A tryptophan in one of the target's helices marked the binding site, alongside other hydrophobic helical residues and a loop carrying a proline and a methionine. The target was an antitoxin Xre/MbcA/ParS-like toxin-binding domain-containing protein, possibly only one domain of it. Every structure was computed, and each verdict on binding came from a prediction about the interface rather than a measurement.

Target sequence: MKPSPFSTVPEMDALEFGYGPSFNARKVAEWMELDKKEVSRISAVAPASVRYDDHIPRAVRDRLEEIGSIANLVAQVFNGDVGKTALWFRASNPMLGDVSPRDMVRLGRHEKLRKSIRSAMASKVQLQTAP

The binder was an antibody Fv. Its heavy chain (HC) and light chain (LC) were each numbered sequentially, and the starting design served as the first running best.

Starting sequences: VH: EVQLQQSGPELVKPGASVKVSCKASGYTFTGYVIYWVKQSHGKSLEWIGYINPDDGETSYNQKFKGKATLTVDKSSSTAFMHLNSLTSEDSAVYYCARGEIFGLPAAQYWGQGTSVTVSS VL: DIVLTQSPASLAVSLGQRATISCKASQSYNGDGARLLNWYQQKPGQPPKLLIYAASYRASAIPARFSGSGSGTDFTLNIHPVQEEDAATYYCQQTYNTVVTFGGGTKLEIK

This is the structural model for those sequences.
């Protein structure tokens, strides 16, 4: 995640997925409870190509990095509370049409989910900056 | 501070309609679901439905489909509940409530309630 | 349909003691979703106030003397130590398949 020079919220890896060379794609998939077929679908690779070792396809790595960053954004909103973040991803969400955020990820709708999260974060920051 | 200000008491005759308003302030209106809840005198709470103010999508308790219609006006940060074809069974206090951040399914902030009395 | 049964319907508890309120769901939550059992306090003439969400998380500004626990079909709200301002009616609430259900309420009096 690239920091904004104007962000008032520090970056965090509260879910301990790692950055760059230390990024743990398997941990993201396991944390989100994504099976191989689901990862295949959301990364647009053949199921046989799904792997998390040093031969991980770039499409798989990039997609899981995106998903991990979304999860860390939510953890940031919850002040690093890992349990509350996990609960939020698993619960049916009325703001998302009664689909859970995790199911949005499973359906390949992680960018719509990211936009919703960004909008909610902007609302929280706006309230905190009142004169 | 988060506030939900509801319209005042309604005294109406059977068969009439009523529109209860719920004006939100102190937060970004479109970022949180608005729930509507009925409480008949001396009884428990009943969920009516909710509305996502961002896109206007609604979900209703089956008991209230055809009875209640939920809408929002984004420009005034106001949610509305319309009740039609009123009977004495509709006499109750009605609440609007705001959900948690990111749509967690819990009603964090509540309006003061609107009393609706249906009498002939 | 999930029915939430609260017990007792009322109780009187001495100042400083423990109040225990039970909520039982008619069936377990199926699937891999999250537990969605909440607790509210309502004082006469006031709207409900969220105390606990998702069985055990305290809502903002709720004192630590309020705690929730439970799983499956059996859930409990504990208030310890009970204070004068805790006289109220307490409701459990569950969300299942987008349907929201409230318990019948438990009235707490301070004796």
């Amino acid at each position: 995640m690239k920091p904004s020079p104007f962000s008032t919220v520090p970056e965090m890896d509260a879910l301990e997925f790692g950055y760059g060379p230390s990024f743990n794609a398997r941990k993201v998939a396991e944390w989100m409870e994504l099976d191989k077929k689901e990862v295949s679908r959301i990364s647009a690779v053949a199921p046989a190509s799904v792997r998390y070792d040093d031969h991980i396809p770039r499409a798989v790595r990039d997609r899981l990095e995106e998903i991990g960053s979304i999860a860390n954004l939510v953890a940031q909103v919850f002040n690093g509370d890992v349990g509350k973040t996990a609960l939020w991803f698993r619960a049916s969400n009325p703001m998302l049409g009664d689909v859970s955020p995790r199911d949005m990820v499973r359906l390949g709708r992680h960018e719509k989910l990211r936009k919703s999260i960004r909008s909610a974060m902007a609302s929280k920051v706006q309230l905190q900056t009142a004169p | 501070e988060v506030q939900l200000q509801q319209s005042g008491p309604e005294l109406v005759k059977p068969g009439a309609s009523v529109k209860v308003s719920c004006k939100a302030s102190g937060y970004t209106f479109t970022g949180y679901v608005i729930y509507w809840v009925k409480q008949s005198h001396g009884k428990s709470l009943e969920w009516i439905g909710y509305i996502n103010p961002d896109d206007g999508e609604t979900s209703y308790n089956q008991k209230f489909k055809g009875k209640a219609t939920l809408t929002v006006d984004k420009s005034s940060s106001t949610a509305f509940m319309h009740l039609n074809s009123l009977t004495s069974e509709d006499s109750a206090v009605y609440y609007c409530a705001r959900g948690e951040i990111f749509g967690l399914p819990a009603a964090q902030y509540w309006g003061q309630g609107t009393s609706v009395t249906v009498s002939s | 349909d999930i029915v939430l049964t609260q017990s007792p319907a009322s109780l009187a508890v001495s100042l400083g003691q423990r109040a225990t309120i039970s909520c039982k769901a008619s069936q377990s939550y199926n699937g891999d979703g999250a537990r969605l059992l909440n607790w509210y306090q309502q004082k006469p003439g006031q709207p409900p106030k969220l105390l606990i969400y998702a069985a055990s998380y305290r809502a903002s500004a709720i004192p630590a003397r309020f705690s929730g626990s439970g799983s499956g079909t059996d859930f409990t709200l504990n208030i310890h130590p009970v204070q004068e301002e805790d006289a109220a009616t307490y409701y459990c609430q569950q969300t299942y398949n987008t349907v929201v259900t409230f318990g019948g309420g438990t009235k707490l009096e301070i004796k």

The first design carried LC Gly31→Tyr and ranked lower than the start. This CDR-L1 glycine had no stable contact with the target. The edited complex could not be modelled reliably, so the contacts offered no explanation.

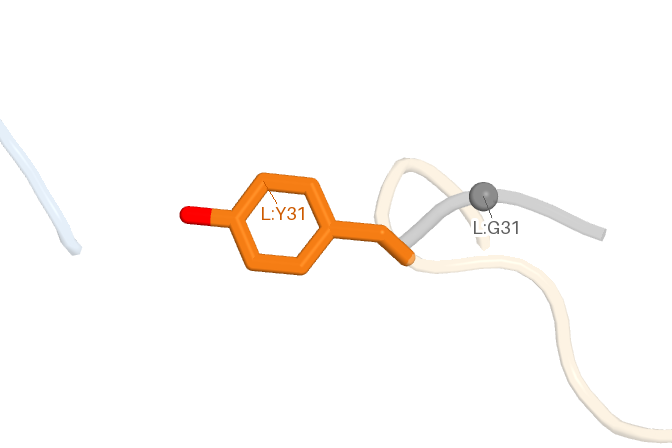
LC Gly31→Tyr is shown with the old residue in gray and the new in orange, with no target residue (blue in these close-ups) near enough to be drawn. Only one of the repeated predictions is pictured each time, with dashes for its possible hydrogen bonds; the discussion ignores those that don't recur across predictions.

With HC Tyr35→Phe and HC Tyr50→Trp, predicted affinity fell sharply. Tyr35 in CDR-H1 had grazed target Pro94, while Tyr50 in CDR-H2 had rested on that proline and hydrogen-bonded to target Asp98. No dependable binding geometry emerged. Both edits removed a hydroxyl, and losing the one that reached Asp98 may have contributed.

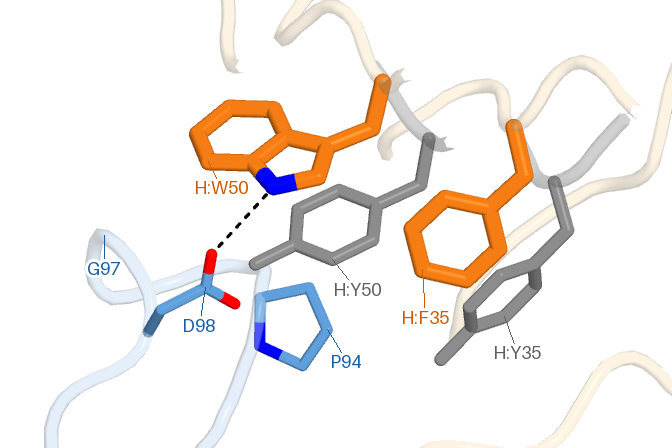
HC Tyr50→Trp and HC Tyr35→Phe are shown with target Pro94, Gly97 and Asp98.

HC Asn52→Met with HC Gly103→Thr sent computed binding far down. Asn52 in CDR-H2 had lain against target Met95 and hydrogen-bonded to its backbone, and Gly103 in CDR-H3 had skimmed target Asn93, Pro94 and Met95. The new binding mode was uncertain, but larger side chains so near this loop may have crowded it.

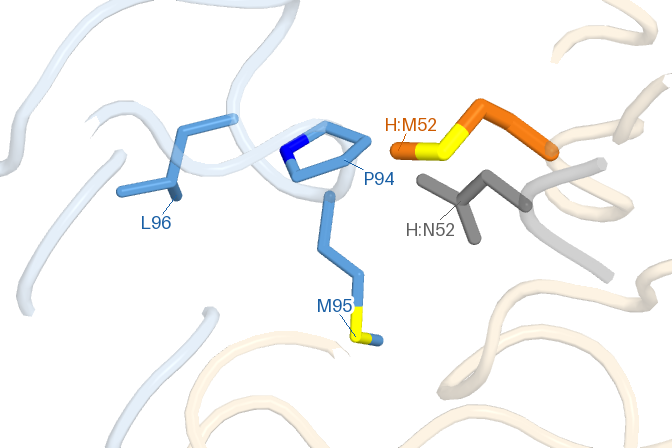
HC Asn52→Met is shown with target Pro94, Met95 and Leu96.

LC Ala54→Phe was predicted to be harmful. The CDR-L2 alanine had sat against target Leu87, possibly leaving too little room for a ring. The antibody's placement was too doubtful to confirm this.

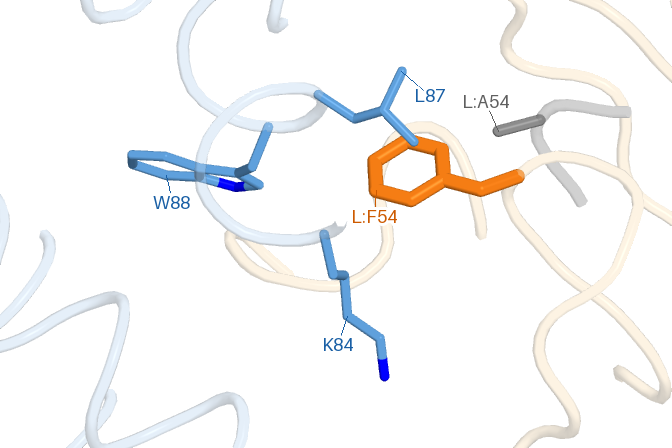
LC Ala54→Phe is shown with target Lys84, Leu87 and Trp88.

The CDR-H1 edits HC Thr30→Gly and HC Gly31→Lys left predicted affinity about level. Position 30 brushed target Met95 both before and after. Lys31 traded a similarly faint contact for a hydrogen bond to target Ser119 and packing against Ser123. However, HC Thr28 lost target Ser123 and HC Phe102 lost target Val74, perhaps cancelling the gain. The start remained the running best.

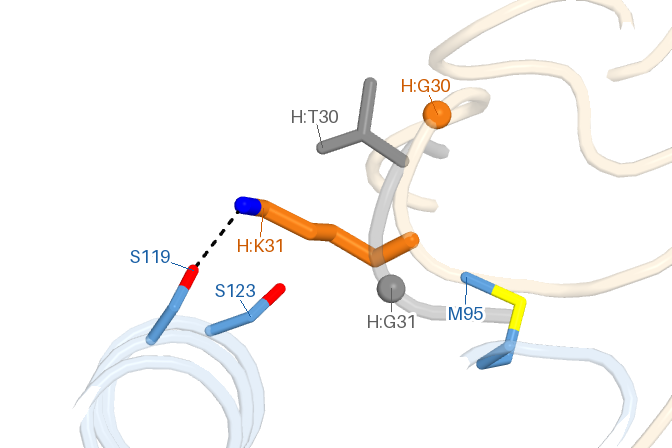
HC Gly31→Lys and HC Thr30→Gly are shown with target Met95, Ser119 and Ser123.

HC Gly99→Ile, at the base of CDR-H3, raised computed binding and became the running best. The glycine had made no lasting contact, and the isoleucine only just reached target Pro94. Nearby, HC Ile101 gained packing against target Met95, although HC Phe102 lost its backbone hydrogen bond to target Asn93 and HC Thr28 left target Ser123. The branched side chain may have acted indirectly, by reshaping the loop.

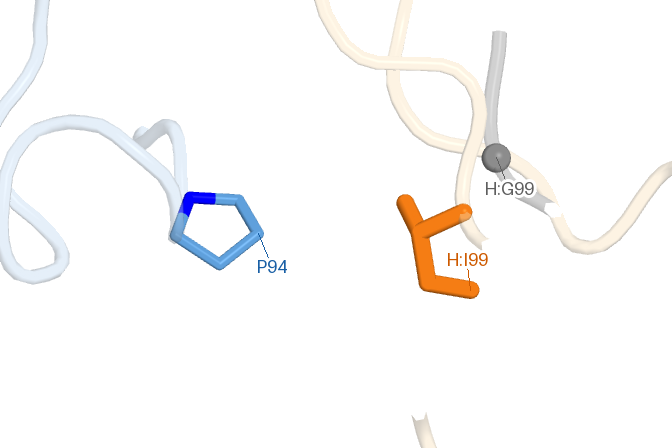
HC Gly99→Ile is shown with target Pro94.

Adding HC Glu57→Arg and HC Ile101→Phe was expected to help, and both were carried forward. Glu57 in CDR-H2 had only skirted target Gly97, whereas the arginine hydrogen-bonded to the backbone of target Pro94. Ile101 had leaned on target Met95 alone. Phe101 nestled among target Trp88, Asn93, Met95, Leu96, Ser116, Ile117 and Ala120, and its backbone hydrogen-bonded to Trp88 and Asn93. HC Phe102 also picked up target Phe78 and Met121. A broad ring plausibly filled this largely hydrophobic pocket better, although neither edit was tested alone.

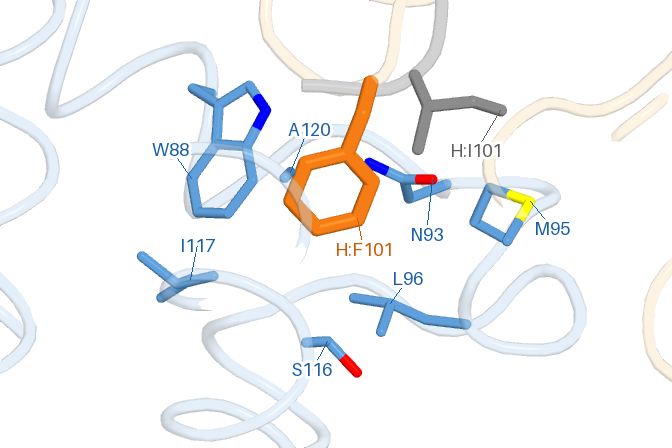
HC Ile101→Phe is shown with target Trp88, Asn93, Met95, Leu96, Ser116, Ile117 and Ala120.

A design with HC Phe101→Pro and LC Asp32→Glu ranked below the running best. Proline kept only the backbone hydrogen bond to target Trp88 and packing against Ala120. In CDR-L1, Asp32 had formed salt bridges with target Arg102 and Arg106. The longer glutamate lost them, lying against target Arg90 and near the like-charged Glu33. Either the vacated pocket or the poorer charge pairing could have been responsible.

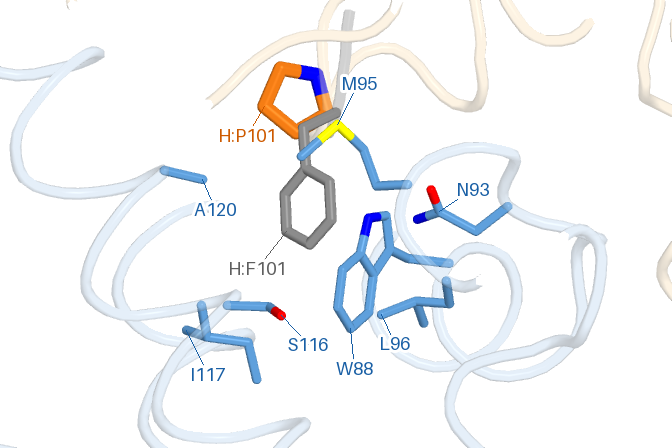
HC Phe101→Pro is shown with target Trp88, Asn93, Met95, Leu96, Ser116, Ile117 and Ala120.

Computed binding went down with LC Leu36→Gly and LC Tyr53→Phe. Leu36 in CDR-L1 had covered target Ala91, while glycine merely grazed Leu87. Framework residue Tyr53 had hydrogen-bonded to target Lys84, and without its hydroxyl the ring made no consistent contact. LC Tyr57 also lost its bond to the backbone of that lysine. Together, the edits appeared to loosen the LC's hold on this part of the site.

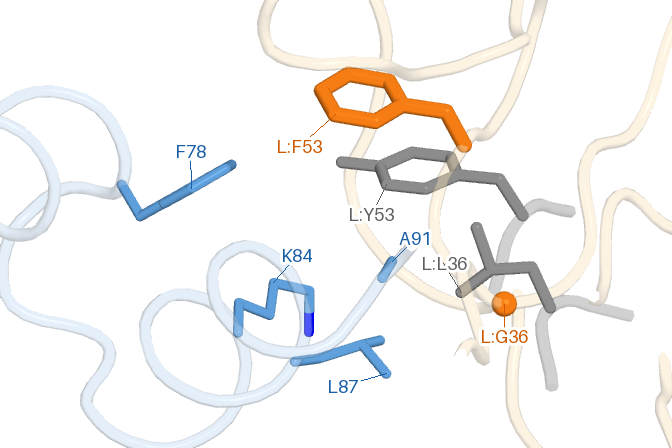
LC Tyr53→Phe and LC Leu36→Gly are shown with target Phe78, Lys84, Leu87 and Ala91.

Predicted affinity rose with HC Tyr32→Phe and HC Leu104→Phe, and this design became the running best. Position 32 in CDR-H1 was marginal with either ring. In CDR-H3, Leu104 had contacted target Leu87 and Trp88, and phenylalanine kept both while extending to Phe78 and Lys84. The wider coverage of an aromatic patch was the likelier source of the gain, though it was not isolated.

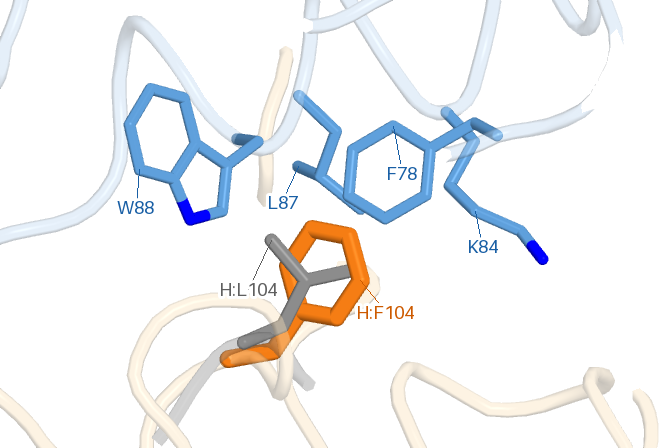
HC Leu104→Phe is shown with target Phe78, Lys84, Leu87 and Trp88.

LC Gly31→Tyr, now paired with LC Thr98→Tyr, was predicted to be harmless but no better, and the pair was not kept. Tyr31 made a glancing contact with target Arg90. In CDR-L3, Tyr98 retained the threonine's packing against target Asp98, hydrogen-bonded to its backbone and reached Ser92. HC Phe102 meanwhile lost target Ile117, which may have offset these peripheral additions.

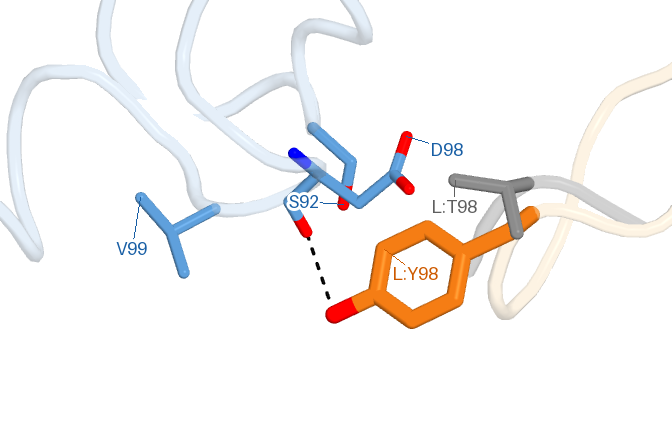
LC Thr98→Tyr is shown with target Ser92, Asp98 and Val99.

The CDR-L2 edits LC Ala54→Asn and LC Tyr57→Asp were expected to hurt. Asn54 lacked even the alanine's light contact with target Leu87. Asp57 stayed against target Lys84, as the tyrosine had, and added a salt bridge. Yet HC Phe104 lost that lysine, LC Leu36 lost target Ala91, and HC Tyr50 stopped packing against target Asp98. The new charge pair apparently did not repay the surrounding losses.

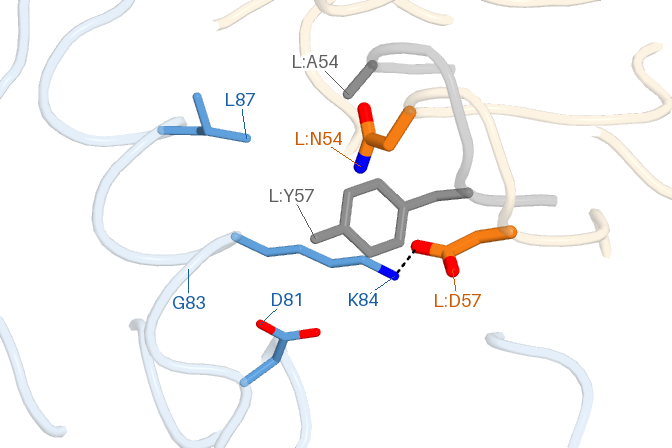
LC Tyr57→Asp and LC Ala54→Asn are shown with target Asp81, Gly83, Lys84 and Leu87.

Combining HC Phe104→Leu with LC Tyr53→Gly lowered predicted affinity. Leucine held target Lys84, Leu87 and Trp88 but fell short of Phe78, and glycine gave up the tyrosine's hydrogen bond to Lys84. Both losses echoed earlier designs, but their shares could not be separated.

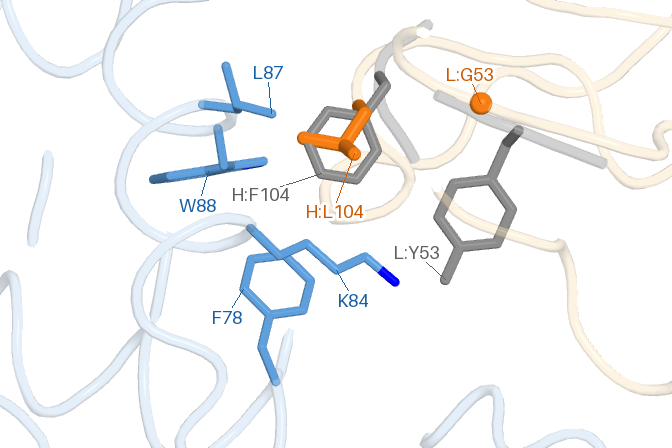
HC Phe104→Leu and LC Tyr53→Gly are shown with target Phe78, Lys84, Leu87 and Trp88.

HC Asn52→Ala together with HC Phe104→Ile ranked lower. Alanine no longer reached target Met95. Isoleucine kept only target Leu87, losing Phe78, Lys84 and Trp88, consistent with an aliphatic side chain being too small to span this patch.

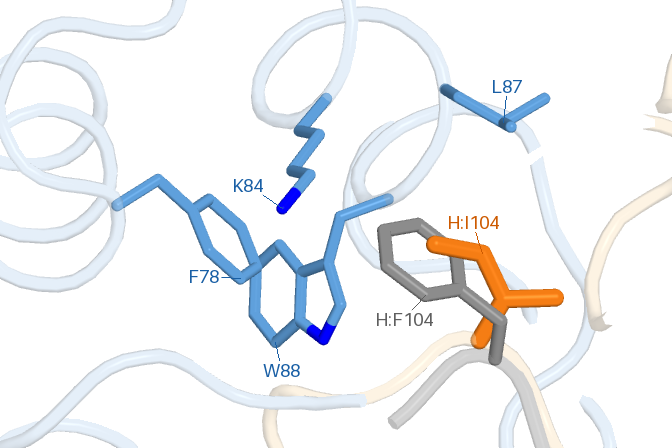
HC Phe104→Ile is shown with target Phe78, Lys84, Leu87 and Trp88.

The best design overall carried HC Tyr32→Phe, Glu57→Arg, Gly99→Ile, Ile101→Phe and Leu104→Phe, with the LC unchanged. It ranked far higher than the start, and its interface was predicted with confidence.

Final sequences: VH: EVQLQQSGPELVKPGASVKVSCKASGYTFTGFVIYWVKQSHGKSLEWIGYINPDDGRTSYNQKFKGKATLTVDKSSSTAFMHLNSLTSEDSAVYYCARIEFFGFPAAQYWGQGTSVTVSS VL: DIVLTQSPASLAVSLGQRATISCKASQSYNGDGARLLNWYQQKPGQPPKLLIYAASYRASAIPARFSGSGSGTDFTLNIHPVQEEDAATYYCQQTYNTVVTFGGGTKLEIK

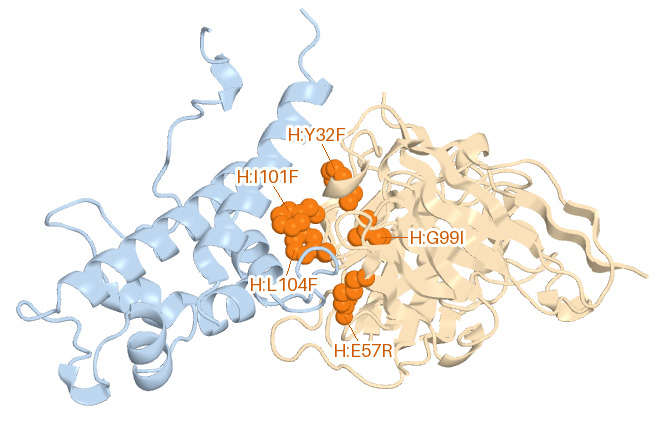
The whole final complex is shown with the target in pale blue, the binder in pale orange and the side chains that differed from the start as orange spheres.

The predictions favored an aromatic CDR-H3 gathered around target Trp88. HC Phe101 filled the pocket bordered by target Met95, Leu96, Ile117 and Ala120. HC Phe102 covered target Val77, Phe78 and Met121, and HC Phe104 spanned target Phe78, Lys84 and Leu87. Isoleucine was preferred to glycine at HC 99, near the base of this loop.

Around that core, the favored designs kept HC Val33 and Asn52 against the target's Pro94–Met95 loop, and LC Leu36 against target Leu87 and Ala91. They also kept tyrosines at HC 50 and LC 53 for hydrogen bonds to target Asp98 and Lys84, and at LC 57 to lie against the lysine. Most of this evidence came from paired edits. On that basis, the predictions argued against smaller side chains at HC 101 or 104, loss of the bonding tyrosine hydroxyls, and added bulk at HC 52, HC 103 or LC 54.